A binder for this site must cover a largely nonpolar helical surface while accommodating the charged and polar groups around it. The target, the clamp loader small subunit from Shirahamavirus PTm1, presents alanines and larger aliphatic side chains next to acidic residues, with loops at the margins. Burying the hydrocarbon is generally favorable, whereas stripping water from a charged group is costly unless that group finds a partner.

Target sequence: MNNQNELIDQIDYFPFLRAFWSTDGTYERLTNRAKQAHIRNLWQLLSRDQPQIMQMLNKEYNVAVMDAIHEASKHANRQPQYCYIKARPKNSKTLDRIKKFSPWVVNEFRTSNNLDLKDYEFFCDIEPDLVIASMDAIEKTLQQVKKPKKTKR

Starting minibinder, 91 residues: MRRRAFLRLKRELLEEFRRNLEEARERLSREFGKSSAFERFFNAIAQLAAEFFVESLSGLFTEEEMREIREEVMEIVEEFRERVREYVESQ

The predicted pose of the binder on its target:
């Protein structure tokens, strides 16, 4: 059970995004420091999906503005997949790559980011390249990279 | 039966949207006061909230029902924009 008085001074990006669109009180426990660590990434994500609207904010990264976006959007019965605008073309290579990660790698990624299966599926939809990069790094760590590094000339 | 249920659900959803937008307005007003920054940020956030709200209902309603919802969402947004402008321009 979450402690409403306990502040969260550090949070990883995927749990931050879950908190941003959640109504479970986690976002309200985040310190300004924790939020500022992700404000540029959040702005980039929102600008990708709503570029004309986000231009009105003109990269004026401000936690109070971030808080207001959270407040305005948290009770719209919003699922994270709603942020995935279908204007994006289907990328079969990305989908194929995601399917090929072993259950061990996927489980480690989910555990280290505190993501349930629905959260995982959501982040695969909205941030597939970041999910792939994270799972590629985990895969290398678990398998110990065997390929030689590029040789210098 | 479907129409009556839709009208009741729509009213409840729009009331929730209005409450959320009011909370955002209060938070921005507290931070920025009577300033053009408050108005500019609120206008952007209201548009984002409208887009998120409409998208969150995708697939749950007919095209006709969604058109009604979008129109009424935008009416609420314009109501708030006028309130914010009047506040910022007041002495």
């Amino acid at each position: 059970m979450n402690n409403q008085n306990e502040l969260i001074d550090q949070i990883d990006y995927f749990p931050f995004l879950r908190a941003f669109w959640s109504t479970d009180g986690t976002y309200e426990r985040l310190t300004n420091r924790a939020k500022q660590a992700h404000i540029r990434n959040l702005w980039q994500l929102l600008s990708r999906d709503q570029p004309q609207i986000m231009q009105m904010l003109n990269k004026e990264y401000n936690v109070a503005v971030m808080d207001a976006i959270h407040e305005a959007s948290k009770h719209a019965n919003r699922q994270p997949q709603y942020c995935y605008i279908k204007a994006r073309p289907k990328n079969s290579k990305t989908l194929d790559r995601i399917k090929k990660f072993s259950p061990w790698v996927v489980n480690e990624f989910r555990t280290s980011n505190n993501l349930d299966l629905k959260d995982y599926e959501f982040f695969c939809d909205i941030e597939p390249d970041l999910v792939i990069a994270s799972m590629d790094a985990i895969e290398k760590t678990l398998q110990q990279v065997k390929k030689p590094k590029k040789t210098k000339r | 039966m479907r129409r009556r249920a839709f009208l009741r659900l729509k009213r409840e959803l729009l009331e929730e949207f209005r409450r959320n937008l009011e909370e955002a307005r209060e938070r921005l007003s507290r931070e920025f006061g009577k300033s053009s920054a408050f108005e500019r940020f609120f206008n952007a956030i209201a548009q984002l909230a409208a887009e998120f709200f409409v998208e969150s209902l995708s697939g749950l309603f007919t095209e006709e029902e969604m058109r009604e919802i979008r129109e009424e969402v935008m009416e609420i947004v314009e109501e708030f924009r006028e309130r914010v402008r009047e506040y910022v321009e007041s002495q």

All structures and binding effects described here are computed, not measured, and may be mistaken.

Two binder helices form the starting interface. Helix 1 runs along the target from Ala64 to His75, passing the acidic Asp67 and Glu71. Helix 2 covers target Ile53, Met56, Leu57 and Ile69. Each mutant is built from, and compared with, the best design so far, called the reference. Substitutions always refer to the binder.

The first mutant is Ala44Ile. The alanine sits in helix 2, with its methyl group against target Met56 and Leu57. The predicted effect is strongly negative, and the starting design remains the reference. The mutant cannot be placed reliably on the target, so there are no new contacts to explain why this sequence fares poorly.

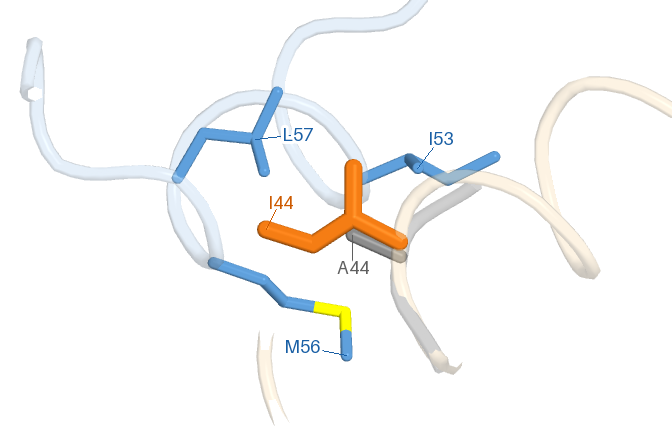
Ala44Ile is overlaid on the reference pose near target Ile53, Met56 and Leu57, with the old side chain gray, the new one orange and target residues blue. These views use one predicted model apiece and draw its polar contacts as dashes; the text follows the consensus of the predictions, so the two can differ.

Ala44Met puts a long, flexible side chain in place of the same methyl group beside target Met56 and Leu57. It comes out far behind in the prediction and is discarded. Again no dependable binding geometry emerges. Methionine is unbranched, so the branching of isoleucine is unlikely to account for both results.

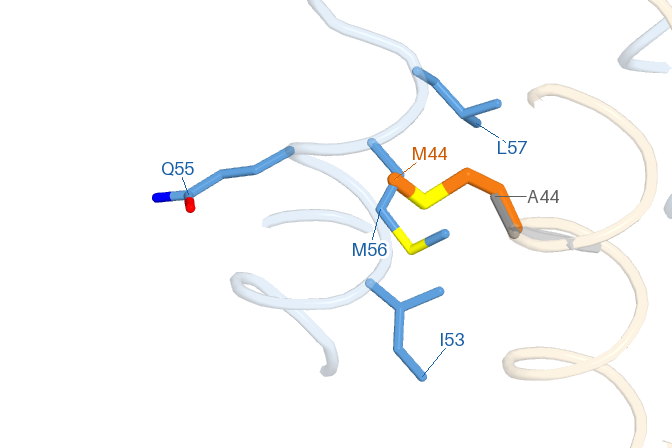
Ala44Met is overlaid on the reference pose beside target Ile53, Gln55, Met56 and Leu57.

Ile45Val + Phe52Leu trims two side chains in helix 2. Ile45 lies against target Ala68 and Ile69, and Phe52 against target Ser73. The modelled interaction gets stronger, and this mutant becomes the reference. Val45 keeps both partners, Leu52 now meets target Tyr84, and binder Leu48 loses contact with target Ile53. The smaller side chains may let the helix settle more comfortably, although neither substitution can be credited alone.

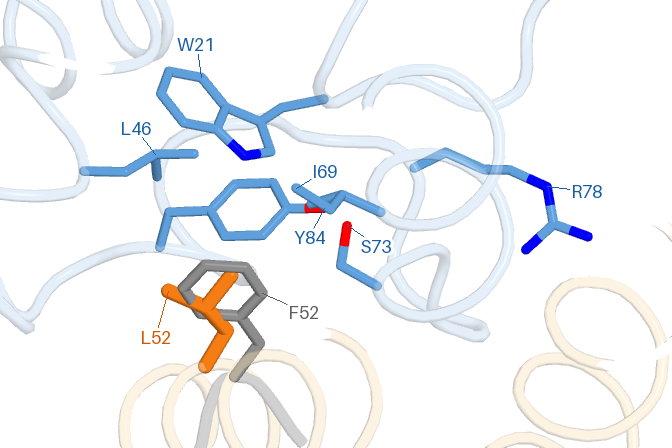
Phe52Leu is shown among target residues including Leu46, Ile69, Ser73 and Tyr84.

In helix 1, Leu28Trp replaces a leucine that rests on target Val65 and Ala68. The substitution is expected to reduce affinity greatly, and leucine stays. The position of the binder becomes uncertain. A plausible reason is that the rigid indole, though hydrophobic, is too large for the space between the helices.

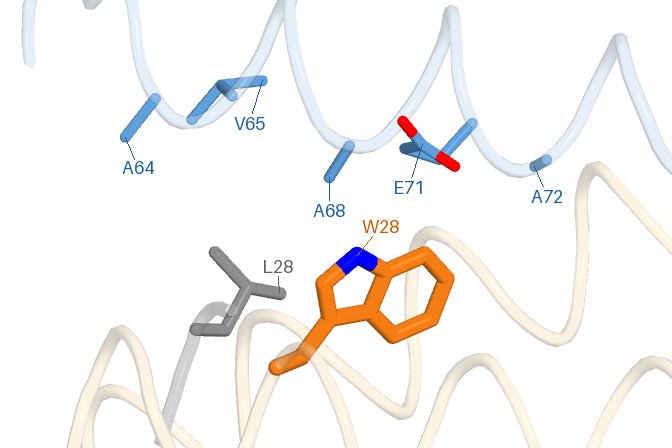
Leu28Trp is shown with target Ala64, Val65, Ala68, Glu71 and Ala72.

Phe32Glu + Ser56Ile alters both helices. In the reference, Phe32 covers target Ala64 and Val65, while Ser56 only grazes target His75, Cys83 and Tyr84. The pair falls far behind in the prediction and is set aside. No reliable complex is obtained. A carboxylate facing nonpolar side chains is one suspect, but added bulk near the target's loop could also matter.

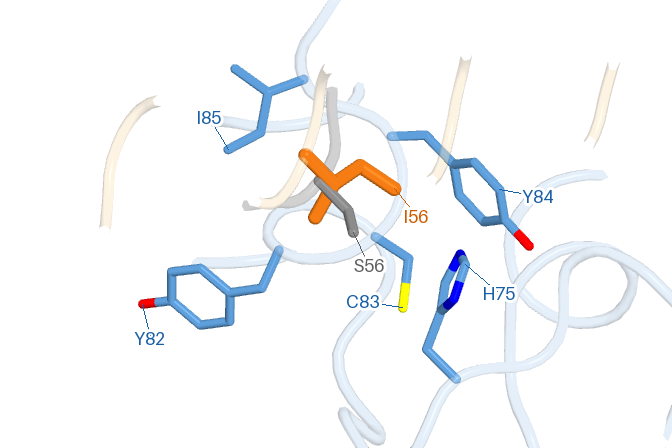
Ser56Ile is overlaid on the reference pose near target His75, Cys83 and Tyr84.

Phe41Glu + Ser56Arg introduces two charges into helix 2. Phe41 contacts target Leu57, Glu60 and Val65, and Ser56 lies at the fringe of the loop bearing target His75. The predicted effect is sharply negative, so neither is kept. The model finds no convincing way to seat this mutant. Glu41 would exchange an aromatic contact for a negative charge near target Glu60, which is probably unfavorable, though its effect cannot be separated from that of Arg56.

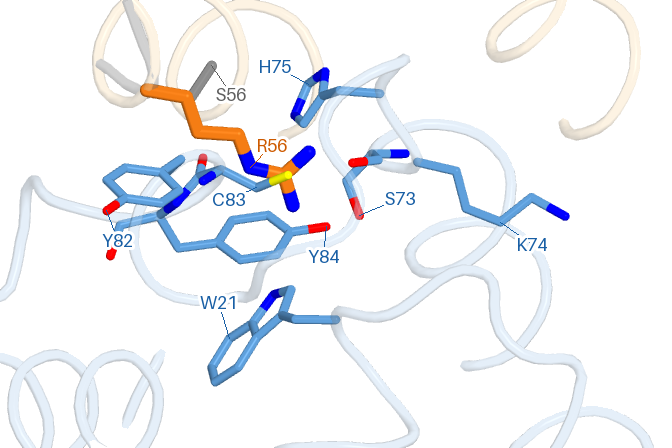
Ser56Arg is overlaid on the reference pose near target Ser73, Lys74, His75 and Tyr84.

Ala44Leu revisits the alanine facing target Met56 and Leu57, now in a binder carrying Val45 and Leu52. The modelled interaction gets much weaker, and the reference stands. With no trustworthy arrangement of the two chains, the cause is unresolved. Matching a nonpolar side chain to a nonpolar patch is evidently not sufficient.

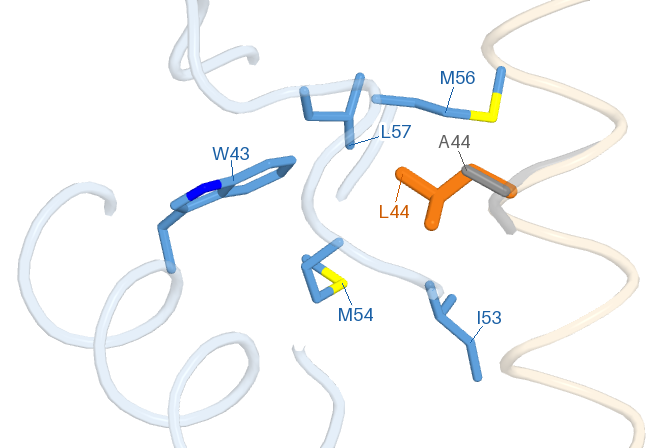
Ala44Leu is shown with target Trp43, Ile53, Met54, Met56 and Leu57.

Phe32Glu is next made alone, removing the ring that covers target Ala64 and Val65. It is expected to reduce affinity and is not retained. Glu32 gives up both contacts and merely brushes target Asn62, suggesting that the lost nonpolar cover matters. The setback is smaller than with Phe32Glu + Ser56Ile, so Ile56 probably added a cost in that mutant.

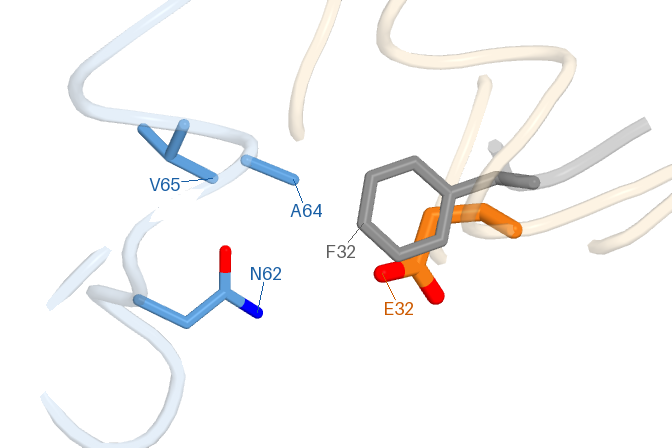
Phe32Glu is shown beside target Asn62, Ala64 and Val65.

Leu48Ala shortens a helix 2 side chain that reaches target Gln50 and Ile69. In the prediction it comes out far behind, and Leu48 is kept. The binder no longer has a well-defined placement. Because alanine suits helices well, the likely cause is the loss of hydrocarbon that fills this part of the interface.

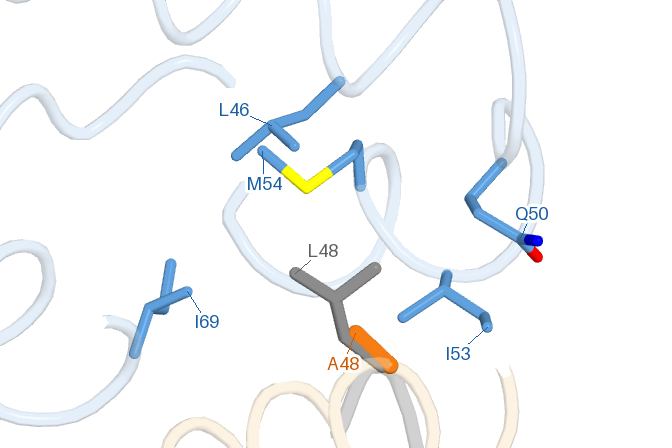
Leu48Ala is overlaid on the reference pose among target Leu46, Gln50, Ile53, Met54 and Ile69.

Arg40Asn + Phe53Trp changes two widely separated sites in helix 2. Arg40 forms a salt bridge with target Glu60 and a hydrogen bond to the backbone of target Met56, while Phe53 leans on target His75. The predicted effect is about neutral, and the reference is unchanged. Asn40 makes only glancing contact with target Met56, as does Trp53 with target residues 72 to 75. Elsewhere, binder Leu52 gains contact with target Ser73, binder Ser56 hydrogen-bonds to target His75, and binder Glu51 leaves target Gln50. Gains and losses may roughly cancel.

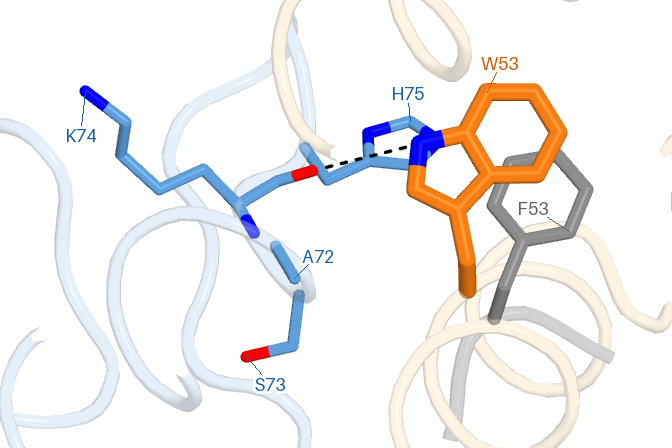
Phe53Trp is shown alongside target Ala72, Ser73, Lys74 and His75.

In Leu28Arg + Glu55Asp, the original leucine lies on target Val65 and Ala68, and the glutamate lies against target Lys86. A large reduction in affinity is expected, and both substitutions are dropped. No credible bound arrangement results. Arginine, like tryptophan before it, may fit poorly at position 28, and it would also bring charge onto a nonpolar surface. A contribution from Asp55 cannot be excluded.

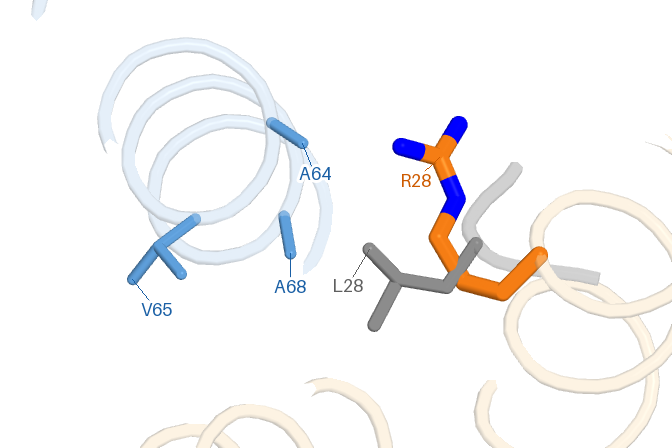
Leu28Arg is shown with target Ala64, Val65 and Ala68.

Leu48Pro replaces the leucine that contacts target Gln50 and Ile69. The modelled interaction becomes far weaker, leaving the reference as it is. The mutant's position on the target is undetermined. Proline, like alanine, lacks the reach of leucine, and it may also distort helix 2 because it has no amide hydrogen to donate to a backbone hydrogen bond.

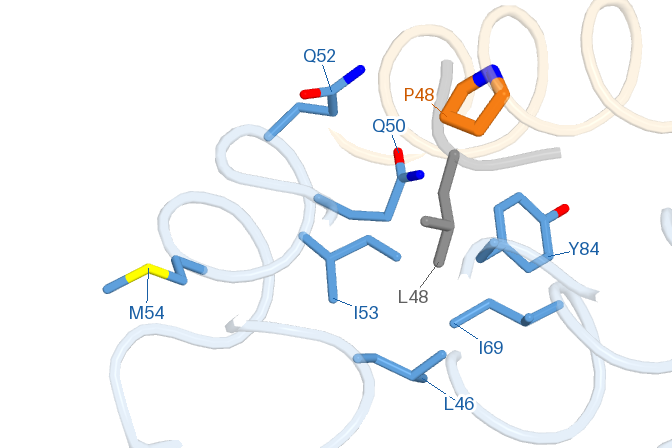
Leu48Pro is shown among target residues including Gln50, Ile53, Met54 and Ile69.

Glu23Arg reverses a charge in helix 1, where the glutamate lies against target Glu71. The predicted effect is strongly positive, and the mutant becomes the reference, carrying Val45 and Leu52 with it. Arg23 still touches target Glu71, although no salt bridge is seen between them. Binder Phe17 gains contact with target His75, and binder Arg27 loses contact with target Glu71. The likeliest explanation is electrostatic: repulsion between neighboring carboxylates gives way to attraction, which does not require a close ion pair.

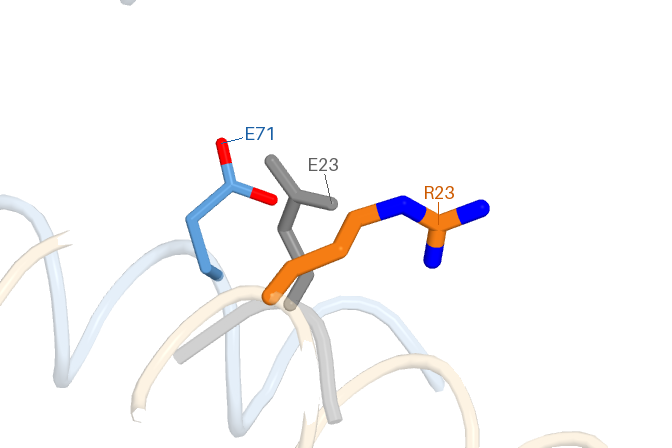
Glu23Arg is shown next to target Glu71.

Arg27Gln + Glu51Pro changes one residue in each helix. Arg27 touches target Ala64 and forms a salt bridge with target Asp67, while Glu51 meets target Gln50. This mutant comes out far behind in the prediction and is not carried forward. Gln27 only skims target Asp67 and Ala68, and Pro51 has no consistent partner. New contacts elsewhere, including a salt bridge from binder Arg23 to target Glu71, do not compensate. The lost ion pair, a proline within helix 2, or both could be responsible.

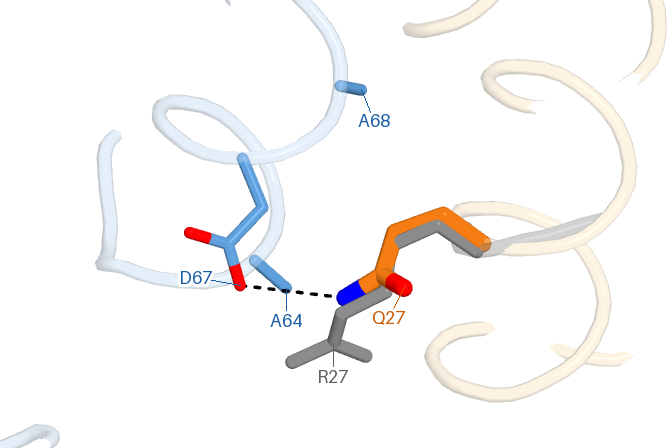
Arg27Gln is shown with target Ala64, Asp67 and Ala68.

Glu16Pro replaces a helix 1 residue that touches target His75. Predicted affinity is essentially unchanged, so the reference keeps its glutamate. Pro16 has only a faint contact with the histidine, but binder Asn20 now rests against it, and binder Arg23 forms a salt bridge with target Glu71. This edge of the interface may be able to absorb a local change, even a proline.

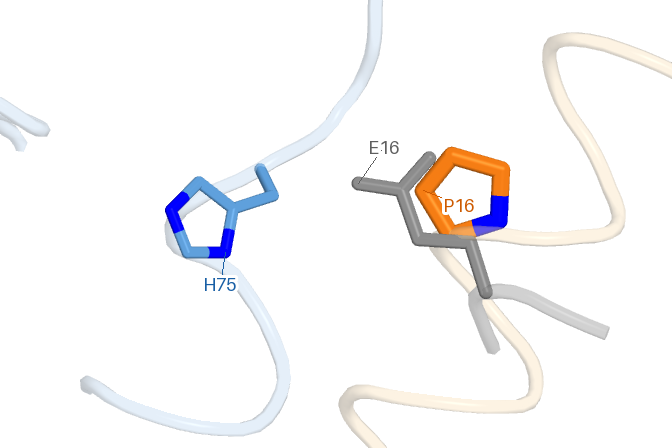
Glu16Pro is shown beside target His75.

Ala49Pro + Phe53Tyr alters successive turns of helix 2, where Ala49 faces target Ala72 and Phe53 contacts target His75. The modelled interaction gets much weaker, and the pair is discarded. The complex cannot be modelled with confidence. Distortion by proline at a close approach between helices seems likely, especially as a mutant containing Trp53 was tolerated, but the tyrosine is not tested separately.

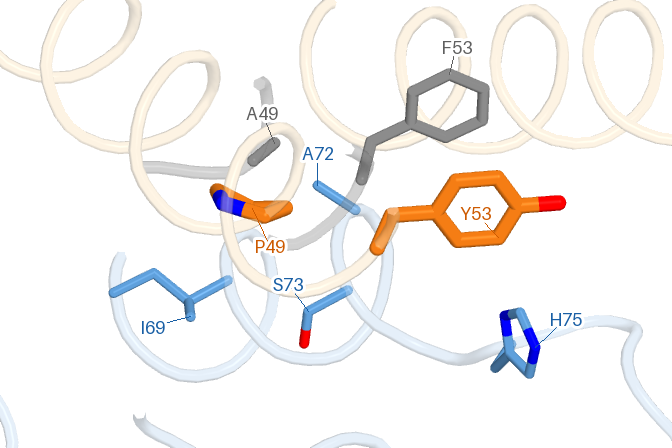
Ala49Pro + Phe53Tyr is shown with target Ile69, Ala72, Ser73 and His75.

Ala24Lys + Gln47Val replaces an alanine nestled against target Ala68 and Ala72 and a glutamine lying over target Ile53 and Met56. Together they are expected to reduce affinity greatly, and neither is adopted. No clear binding mode remains. Lysine may be too long and too polar for a contact made among methyl groups, while valine could lose the reach of glutamine and is less favorable in a helix.

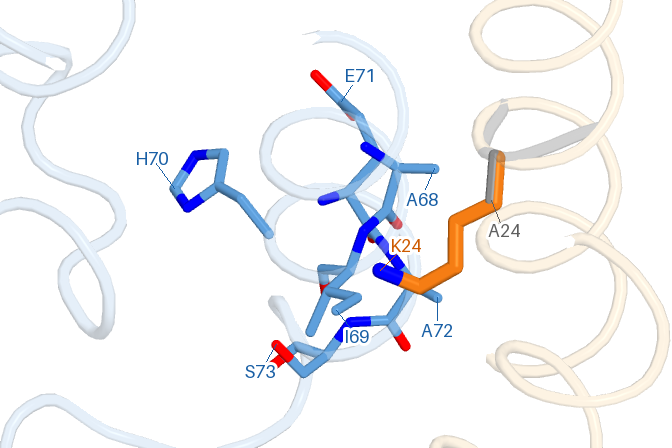
Ala24Lys is overlaid on the reference pose near target Ala68, Glu71 and Ala72.

Ala44Ile is now made in the reference containing Arg23, Val45 and Leu52, where the alanine still touches target Met56 and Leu57. It comes out ahead in the prediction and becomes the reference. Ile44 keeps both partners, while binder Phe17 loses its contact with target His75. The larger side chain may bury more nonpolar surface, yet the same substitution had a strongly negative predicted effect in the starting design. The contacts do not explain the reversal. Perhaps the intervening substitutions seat or anchor the binder so that it can accommodate the extra bulk.

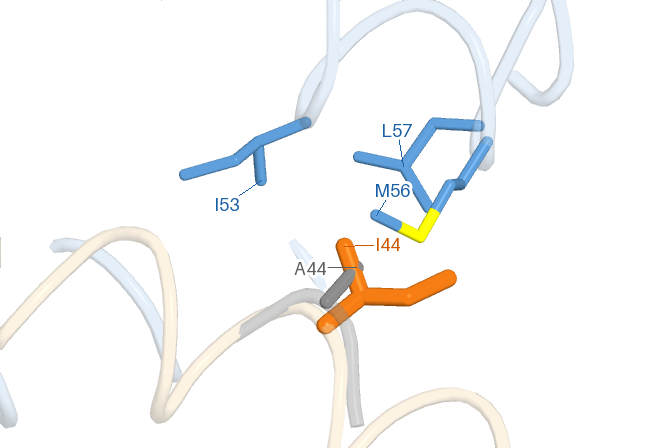
Ala44Ile is shown with target Ile53, Met56 and Leu57.

The best design overall is therefore Glu23Arg + Ala44Ile + Ile45Val + Phe52Leu. It comes out far ahead of the starting design in the prediction, and its interface is modelled with confidence.

Final sequence: MRRRAFLRLKRELLEEFRRNLERARERLSREFGKSSAFERFFNIVAQLAAELFVESLSGLFTEEEMREIREEVMEIVEEFRERVREYVESQ

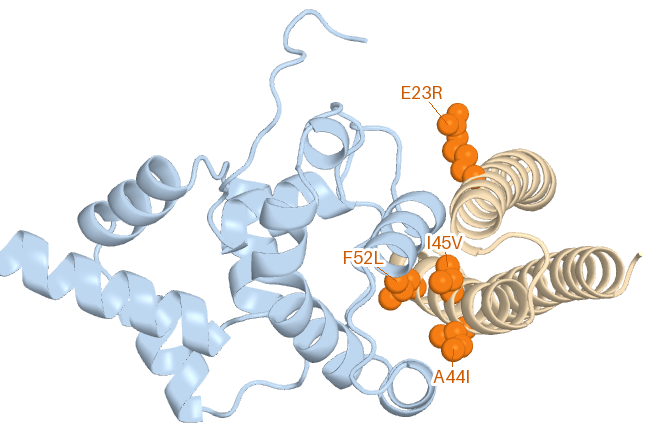
The final complex is shown with the target pale blue, the binder pale orange and the side chains that differ from the start as orange spheres.

For this target, the predictions favor a closely fitted nonpolar center. Single substitutions support a medium aliphatic side chain at binder position 28, over target Val65 and Ala68, and another at position 48, reaching target Ile69. They also favor phenylalanine over glutamate at position 32. Paired substitutions give less direct support for alanines at 24 and 49 opposite target Ala72, an aromatic ring at 41, and the combination of Val45 and Leu52. Isoleucine at 44 suits target Met56 and Leu57, but is favored only in the background with the other three retained substitutions.

Around this center, the predictions favor positive charge facing the target's acids. The clearest case is binder Arg23 beside target Glu71. Binder Arg27 and Arg40 pair with target Asp67 and Glu60, respectively, although Arg40 appears replaceable in at least one context. Binder positions 16 and 53, near target His75, seem to allow some variation. The changes to avoid are an acid facing target Glu71, charged groups on the nonpolar patch, excess bulk at 28, a shortened side chain at 48, and proline within the binding stretch of helix 2.